The target was an amine oxidase from an unclassified Streptomyces, possibly a single domain of the enzyme.

Target sequence: MADLKATVTWTDVREALPREGVPVAAAITGRYPAGSEDGDAAPGEEFWLVATMYFTPRHFDNGEVTRDCFVDSDGVIRFPCTPGSDGGVTHWAELPTLPGTRTHFLGGEEVGPALRNAWRTASDT

Starting minibinder: SPSLELLVKAEVRYRGREYRVAVFRDPLGRLYAGVSPVADPDAHGFVMNAEVFLNDDGSAEVIYRDIILTIDPDGNYRIRSRR

Structure prediction before any mutation:
């Protein structure tokens, strides 16, 4: 019996952005609302959520191109930001792979390359 | 990527713009739709399998905002309004 362990390093989005299309752990900052306090949280107190997202310099949605954003598997868009923002990504970390295996990440990371590859032979359509 | 199987694709005209839309299946049977504008092919978006359906005849339906887009294996498409 052995636990498999990996080190996680959080990178500030102001220092570096992740490679396009690679799923990462994204730290999303938020603030508790004033009128709906949880018992332990003060109004406006900052918290973080962690979600799997990928970064893209060019994301198409609803007839528009959004630049330099993080996108999750549901298509939710979030932007790189400084702490104190609401709903933005402040940090990211590489997701661990399972040592000794071929690890695949589900979600949107393969759709962009697959879409480009589908039109590599556009003369066939 | 070899993990996504292309099922159907079409160049779709919608509201005066042209888009490349394709439907894929992953090894778990989940369906995905990718869309990019023809004018900017490096930009892209996607729709998870909750908004994509595969019909028995091999055509796929993509629900996108207020429309339903049907794409057949020959690259023909039809748009109808969602109600």
């Amino acid at each position: 019996m052995a636990d498999l362990k990996a080190t996680v390093t959080w990178t500030d989005v102001r220092e570096a952005l992740p490679r396009e299309g690679v799923p990462v752990a994204a730290a999303i900052t938020g603030r508790y609302p004033a009128g709906s306090e949880d018992g332990d949280a003060a109004p406006g107190e900052e918290f973080w959520l962690v979600a799997t997202m990928y970064f893209t310099p060019r994301h198409f949605d609803n007839g528009e191109v959004t630049r330099d954003c993080f996108v999750d598997s549901d298509g939710v868009i979030r932007f790189p930001c400084t702490p104190g923002s609401d709903g933005g990504v402040t940090h990211w970390a590489e997701l661990p792979t399972l040592p000794g295996t071929r690890t695949h990440f589900l979600g949107g990371e393969e759709v962009g390359p697959a879409l480009r590859n589908a039109w590599r032979t556009a003369s066939d359509t | 990527s070899p993990s996504l199987e292309l099922l159907v694709k079409a160049e779709v005209r919608y509201r005066g713009r042209e888009y490349r839309v394709a439907v894929f299946r992953d090894p778990l049977g989940r369906l995905y739709a990718g869309v990019s504008p023809v004018a900017d092919p490096d930009a892209h978006g996607f729709v998870m399998n909750a908004e994509v359906f595969l019909n028995d005849d091999g055509s796929a339906e993509v629900i996108y905002r207020d429309i339903i887009l049907t794409i057949d294996p020959d690259g023909n498409y039809r748009i109808r309004s969602r109600r």

Every structure and binding effect described here was predicted by computation, and none was measured.

Round 1 introduced H44W+F46R, and with this pair included, the binder was predicted to far outbind the starting design. Both positions lay in the binder's fourth strand. The starting design could not be placed reliably on the target, leaving no earlier contacts to compare. In the variant, W44 hydrogen-bonded to the target's E20 and lay against its G21, Y54, T56, V111 and G112, while its backbone paired with that of target R58 and F60. R46 touched target S73 and V111 and hydrogen-bonded to the backbone at S73 and G107.

Tryptophan offers a broad nonpolar face together with a hydrogen-bond donor, and arginine can reach exposed backbone carbonyls. Both plausibly suited this mixed surface, although their contributions could not be separated. The variant became the current lead.

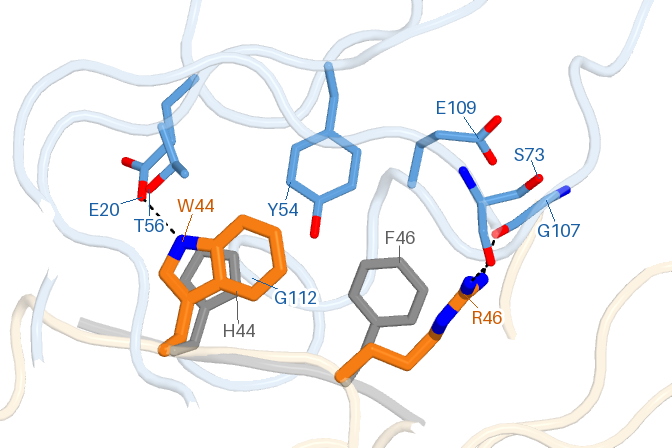
H44W+F46R is shown with old side chains in gray, new ones in orange and target residues, including E20, Y54, S73 and G107, in blue. Each close-up shows one of several predicted models, with close polar atoms joined by dashes; the text goes by what most predictions agree on, which may be fewer bonds.

Round 2 tested L6I+P37S, and predicted binding was impaired relative to the current lead. Position 6, in the first strand, touched target A118 as either leucine or isoleucine, and position 37, in the third, touched target F60 as either proline or serine. Elsewhere, binder P27 lost contact with target H104, and the backbone of binder D42 lost its hydrogen bond to target R116. Altered branching or the removal of a rigid proline may have shifted these loops. The pair was not kept.

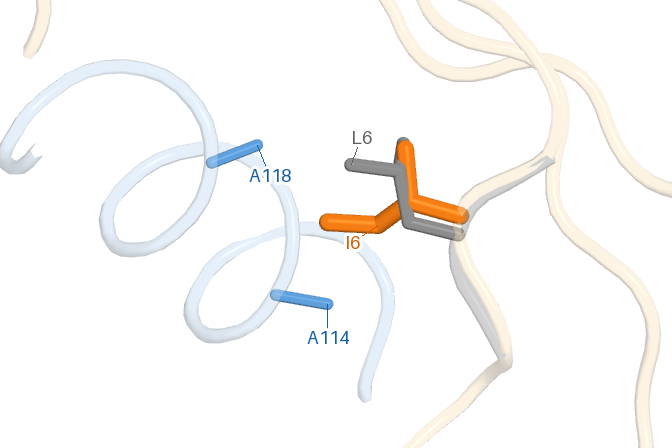
L6I is shown beside target A114 and A118.

Round 3 brought D42N+A43V, and in simulations of the complex this variant bound far less favorably than the current lead. In the loop preceding W44, binder D42 had made a backbone hydrogen bond to target R116, whereas N42 only grazed target R58. Binder A43 had rested against target V65, and valine reached R58 and F60 as well. Meanwhile W44 lost its backbone pairing with R58. Extra bulk may have pried the backbones apart, though the loss of aspartate's charge could also have mattered. Both mutations were dropped.

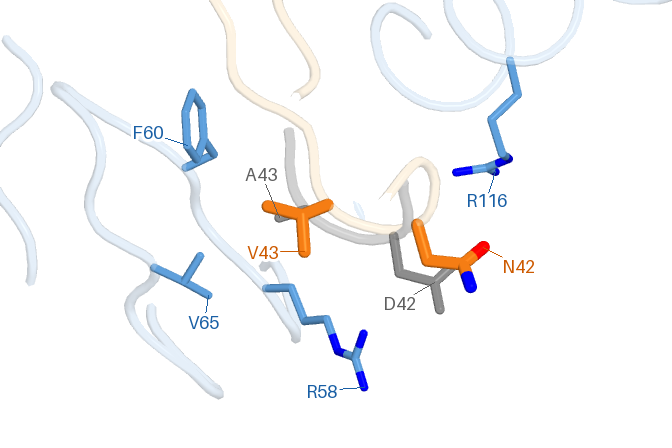
D42N+A43V is shown with target R58, F60, V65 and R116.

Round 4 tried V47I+V62I, which was predicted to perform better than the current lead. Binder position 47 lay in a loop and position 62 in the sixth strand, and neither touched the target consistently before or after. The contacts therefore did not explain the gain, although slightly larger hydrophobic side chains might have filled space within the binder. Both isoleucines were carried forward.

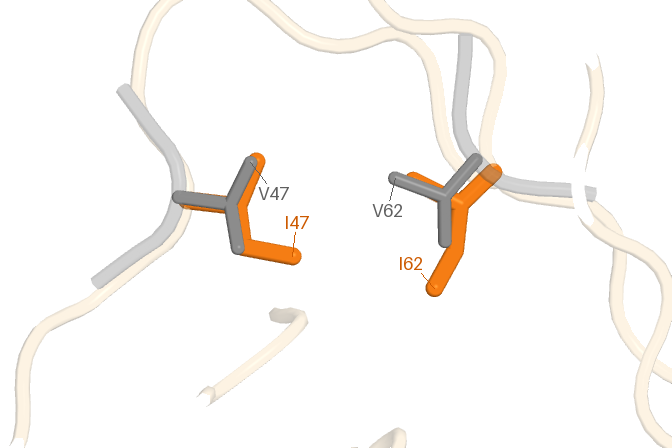
V47I+V62I is shown with no target residue near enough to be drawn.

In round 5, P27Q made for a worse binder in the predictions. This loop proline had lain against target H104, and glutamine kept that contact while adding a hydrogen bond to it. Proline restricts the backbone, whereas a flexible glutamine must give up both motion and bound water to form such a bond, so the exchange may have cost more than it returned. P27 stayed.

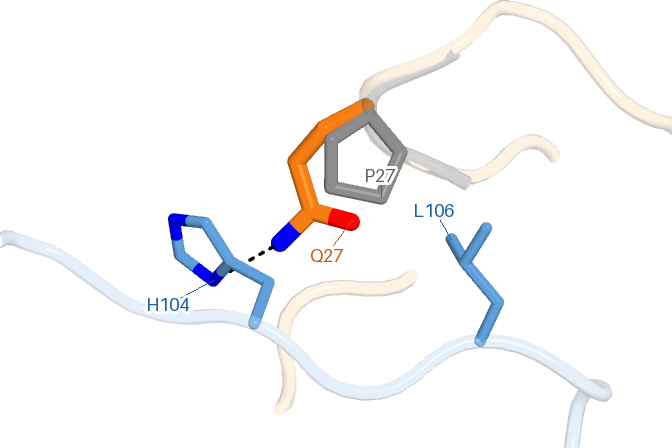
P27Q is shown next to target H104 and L106.

In round 6, the A22G+P41S variant lost much of its predicted affinity. In the current lead, A22 in the second strand touched target W119, and P41 in a loop brushed target R116. The variant had no dependable docked arrangement. Glycine in a strand and serine in place of proline both tend to loosen a backbone, which may have compromised the binding face. Neither could be blamed individually, and the pair was discarded.

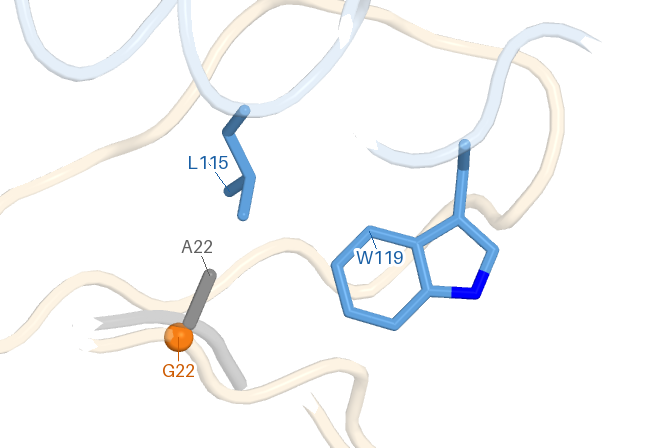
A22G is shown near target L115 and W119, with the variant laid onto the earlier design's pose.

Round 7 made the single mutation A43L, and with it the binder was expected to fall far short of the current lead. Like valine before it, leucine extended this position's contacts from target V65 to R58 and F60, and W44 again lost its backbone pairing with R58. A new hydrogen bond from binder S3 to target E110 did not compensate. With D42 untouched, the result strengthened the inference that bulk at position 43 interfered with the neighboring backbone. Alanine was retained.

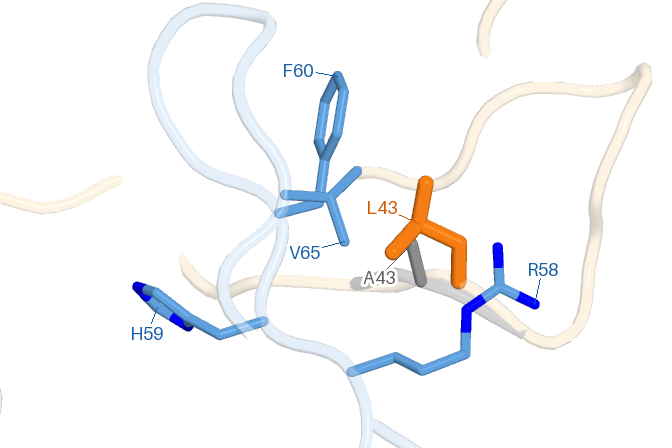
A43L is shown among target R58, H59, F60 and V65.

Round 8 tested A43N, and computed binding was severely impaired. Where alanine had met target V65, asparagine left the binder without a trustworthy placement. An amide is both larger than a methyl group and costlier to bury, and either property could have been unwelcome here. The current lead stood.

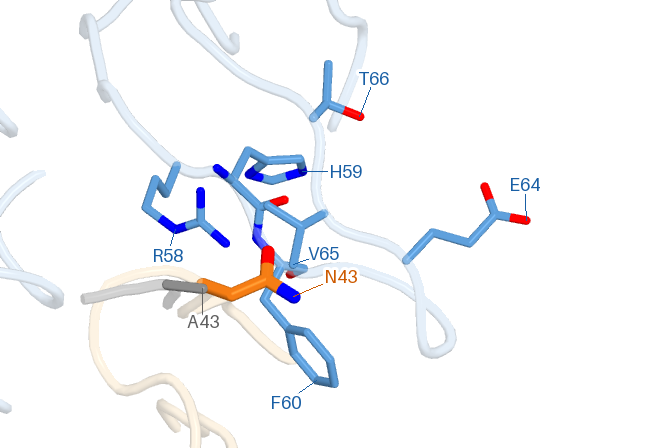
A43N is shown near target R58, F60 and V65, with the variant laid onto the earlier design's pose.

Round 9 tried A43Y, and the simulated variant bound far less favorably than the current lead. Again no reliable complex emerged. An aromatic ring probably demanded much more room than alanine had occupied beside target V65, and the mutation was set aside.

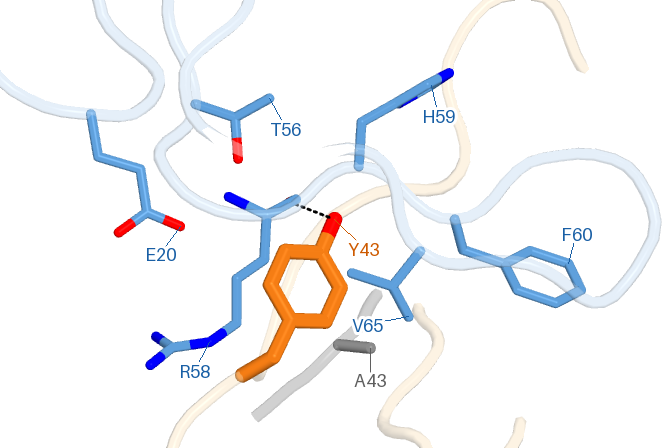
A43Y is shown with nearby target residues, including R58, H59, F60 and V65.

Round 10 introduced D26Y, which was predicted to perform worse than the current lead. At the end of the binder's second strand, aspartate had only skimmed target L106. Tyrosine made fuller contact with it and hydrogen-bonded to the backbone of target G108. Binder S3 also gained a hydrogen bond to target E110, but binder L4 lost contact with target A114. The contacts gave no clear reason for the decline, though aspartate often stabilizes an adjoining turn and may have done so here. D26 remained.

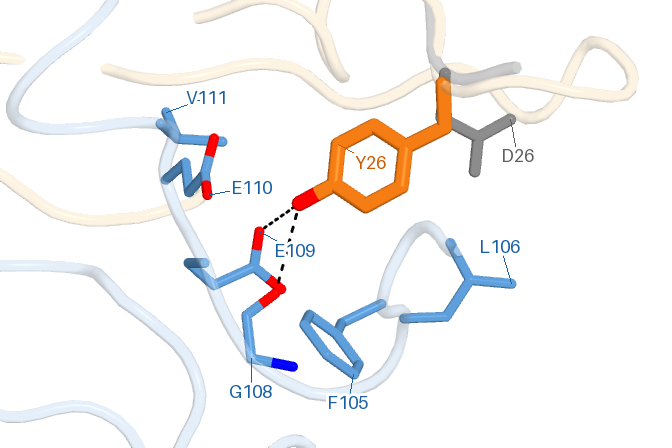
D26Y is shown beside target L106, G108 and E110.

In round 11, E11H+F24K made for a much worse predicted binder. Position 11, in the first strand, touched target W119 before and after. F24, in the second strand, had covered target A114 and L115, whereas lysine left L115 and kept only A114, hydrogen-bonding to its backbone. Binder S3 picked up target H104, but binder L4 and A22 lost target A114 and W119, respectively. A charged side chain was probably a poor replacement for an aromatic ring on this nonpolar helix face, although E11H may have contributed. Neither was kept.

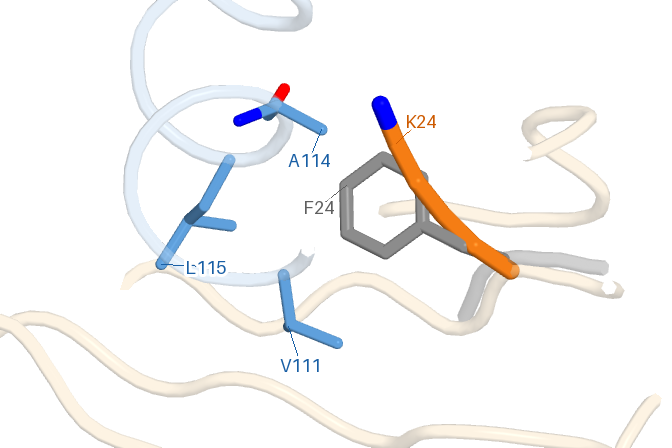
F24K is shown against target V111, A114 and L115.

In round 12, the A43D variant suffered a large loss of predicted affinity. Aspartate traded alanine's contact with target V65 for salt bridges to target R58 and R67, and the binder shifted on the target. Binder Y32 gained target V111, and binder M48 gained target Y54 and H59. However, binder D40 lost its own salt bridge to R58, P37 left target F60, and W44 left Y54. The new charge pairs apparently came at the expense of the established fit. Every replacement tried at position 43 was larger than alanine, suggesting that size was the common difficulty, and A43 stayed.

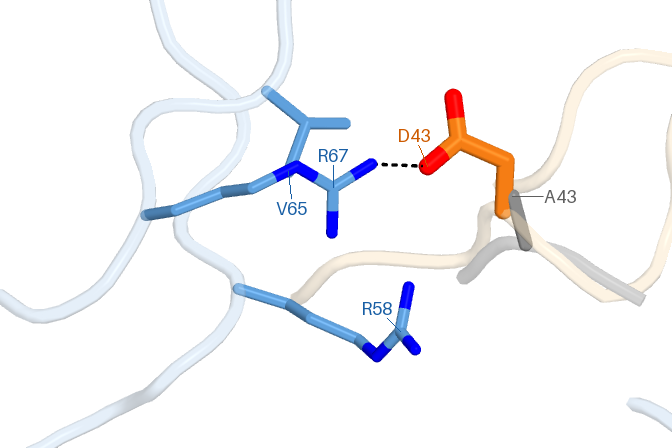
A43D is shown with target R58, V65 and R67, with the old binder laid onto the new pose.

Round 13 introduced K9F, and with it included, the binder was predicted to outbind the current lead. In the first strand, lysine had lain against target A118 and W119 and hydrogen-bonded to the A118 backbone. Phenylalanine gave up that bond but extended the nonpolar contact to target A122. Elsewhere, binder S3 gained side-chain and backbone hydrogen bonds to target E110, and binder Y64 gained one to target N62, while binder L4 and A22 lost target A114 and W119. The ring probably suited a surface of alanines and tryptophan better than a charged chain did. K9F was carried forward.

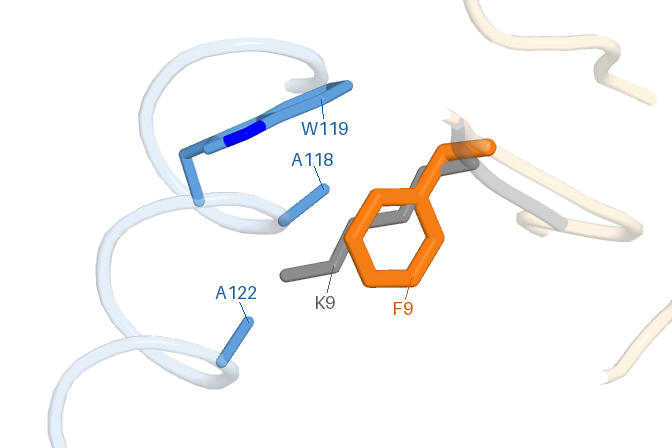
K9F is shown against target A118, W119 and A122.

Round 14 tested S3N+A10N, and modelled binding was sharply impaired relative to the current lead. Near the binder's N-terminus, S3 had hydrogen-bonded to target H104 and E110. Asparagine kept H104 and reached the backbone of target F105, but let go of E110. In the first strand, A10 had grazed target W119, while N10 made no lasting contact. Binder W44 exchanged target E109 for G21 and T56, binder D26 settled against target L106, and binder Y64 lost its bond to target N62. Losing the hold on E110 could have mattered, as could asparagine's weak preference for strands. The pair was dropped.

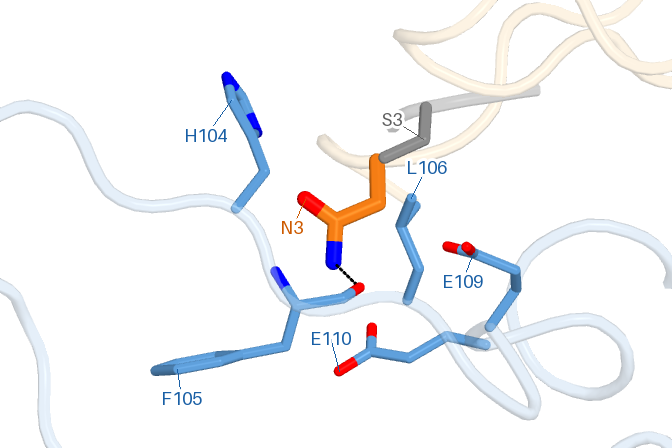
S3N is shown among target H104, F105 and E110.

Round 15 tried W44L+R65Y, and in simulations this variant bound far less favorably than the current lead. Binder L44 preserved the backbone pairing with target R58 and F60 and touched target G112, L115 and W119, but it lacked tryptophan's hydrogen bond to target E20 and its contacts with Y54, E109 and V111. In a binder loop, R65 had hydrogen-bonded to target N62, whereas tyrosine found no steady partner. Nearby contacts also rearranged, with binder P27 leaving target L106 and binder M48 leaving target G75. Backbone pairing evidently did not suffice, but the loss could not be assigned to one mutation. Both were rejected.

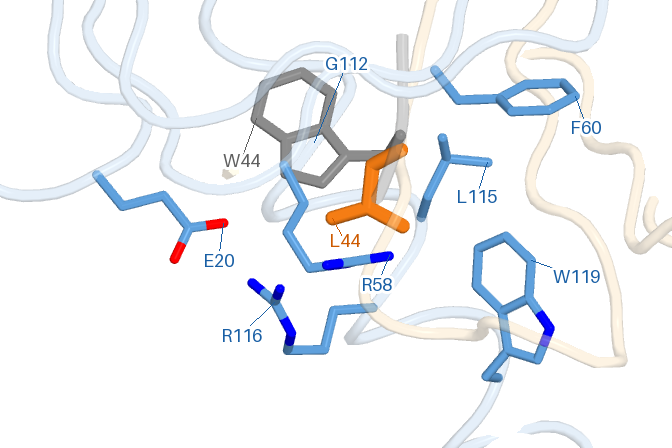
W44L is shown with target E20, R58, F60, G112, L115 and W119.

Round 16 brought V21A+S36T, which was predicted to perform far worse than the current lead. In the second strand, V21 had lightly touched target L115 and W119, and alanine no longer did so consistently. Position 36, in the third strand, skimmed L115 as either serine or threonine. Binder D42 regained its backbone bond to target R116, but binder S3 lost its backbone bond to target E110, P27 lost target L106, and M48 lost target D74. The slight changes at the mutated sites hardly explained so large a decline, which may have reflected disturbed packing within the binder. The pair was not kept.

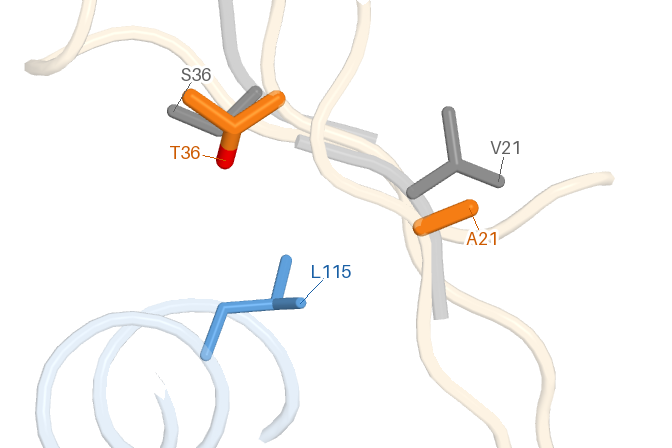
V21A+S36T is shown near target L115.

The best design overall was the one from round 13, carrying K9F+H44W+F46R+V47I+V62I. It had a confidently modelled interface and was predicted to bind far better than the starting design.

Final minibinder: SPSLELLVFAEVRYRGREYRVAVFRDPLGRLYAGVSPVADPDAWGRIMNAEVFLNDDGSAEIIYRDIILTIDPDGNYRIRSRR

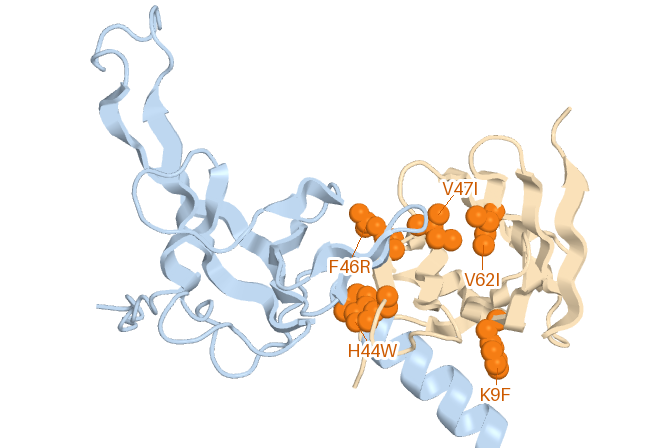
The whole final complex is shown with the target in pale blue, the binder in pale orange and the side chains that differ from the start as orange spheres.

Taken together, the predictions favored an interface centered on binder position 44, with its backbone paired to target R58 and F60 and a tryptophan reaching target E20, Y54 and V111. Beside it, they favored an arginine at position 46 bonded to the target's S73 backbone, an alanine at 43, and D40 paired with target R58. Along the target helix from A114 to A122, they favored nonpolar side chains, notably binder F9 and F24. At the margins, the preferred design had a rigid P27 near target L106, a small polar S3 bonded to target H104 and E110, and Y64 and R65 bonded to target N62. Isoleucines at binder positions 47 and 62 were favored as a pair despite lying away from the target.

The evidence from single mutations was clearest for F9, D26, P27 and A43, while the other tested preferences rested on paired changes. The predictions argued against enlarging position 43, placing charge against the nonpolar helix face, or loosening the binder's backbone. They also gave no assurance that an added hydrogen bond or salt bridge would help when it came at the cost of the existing fit.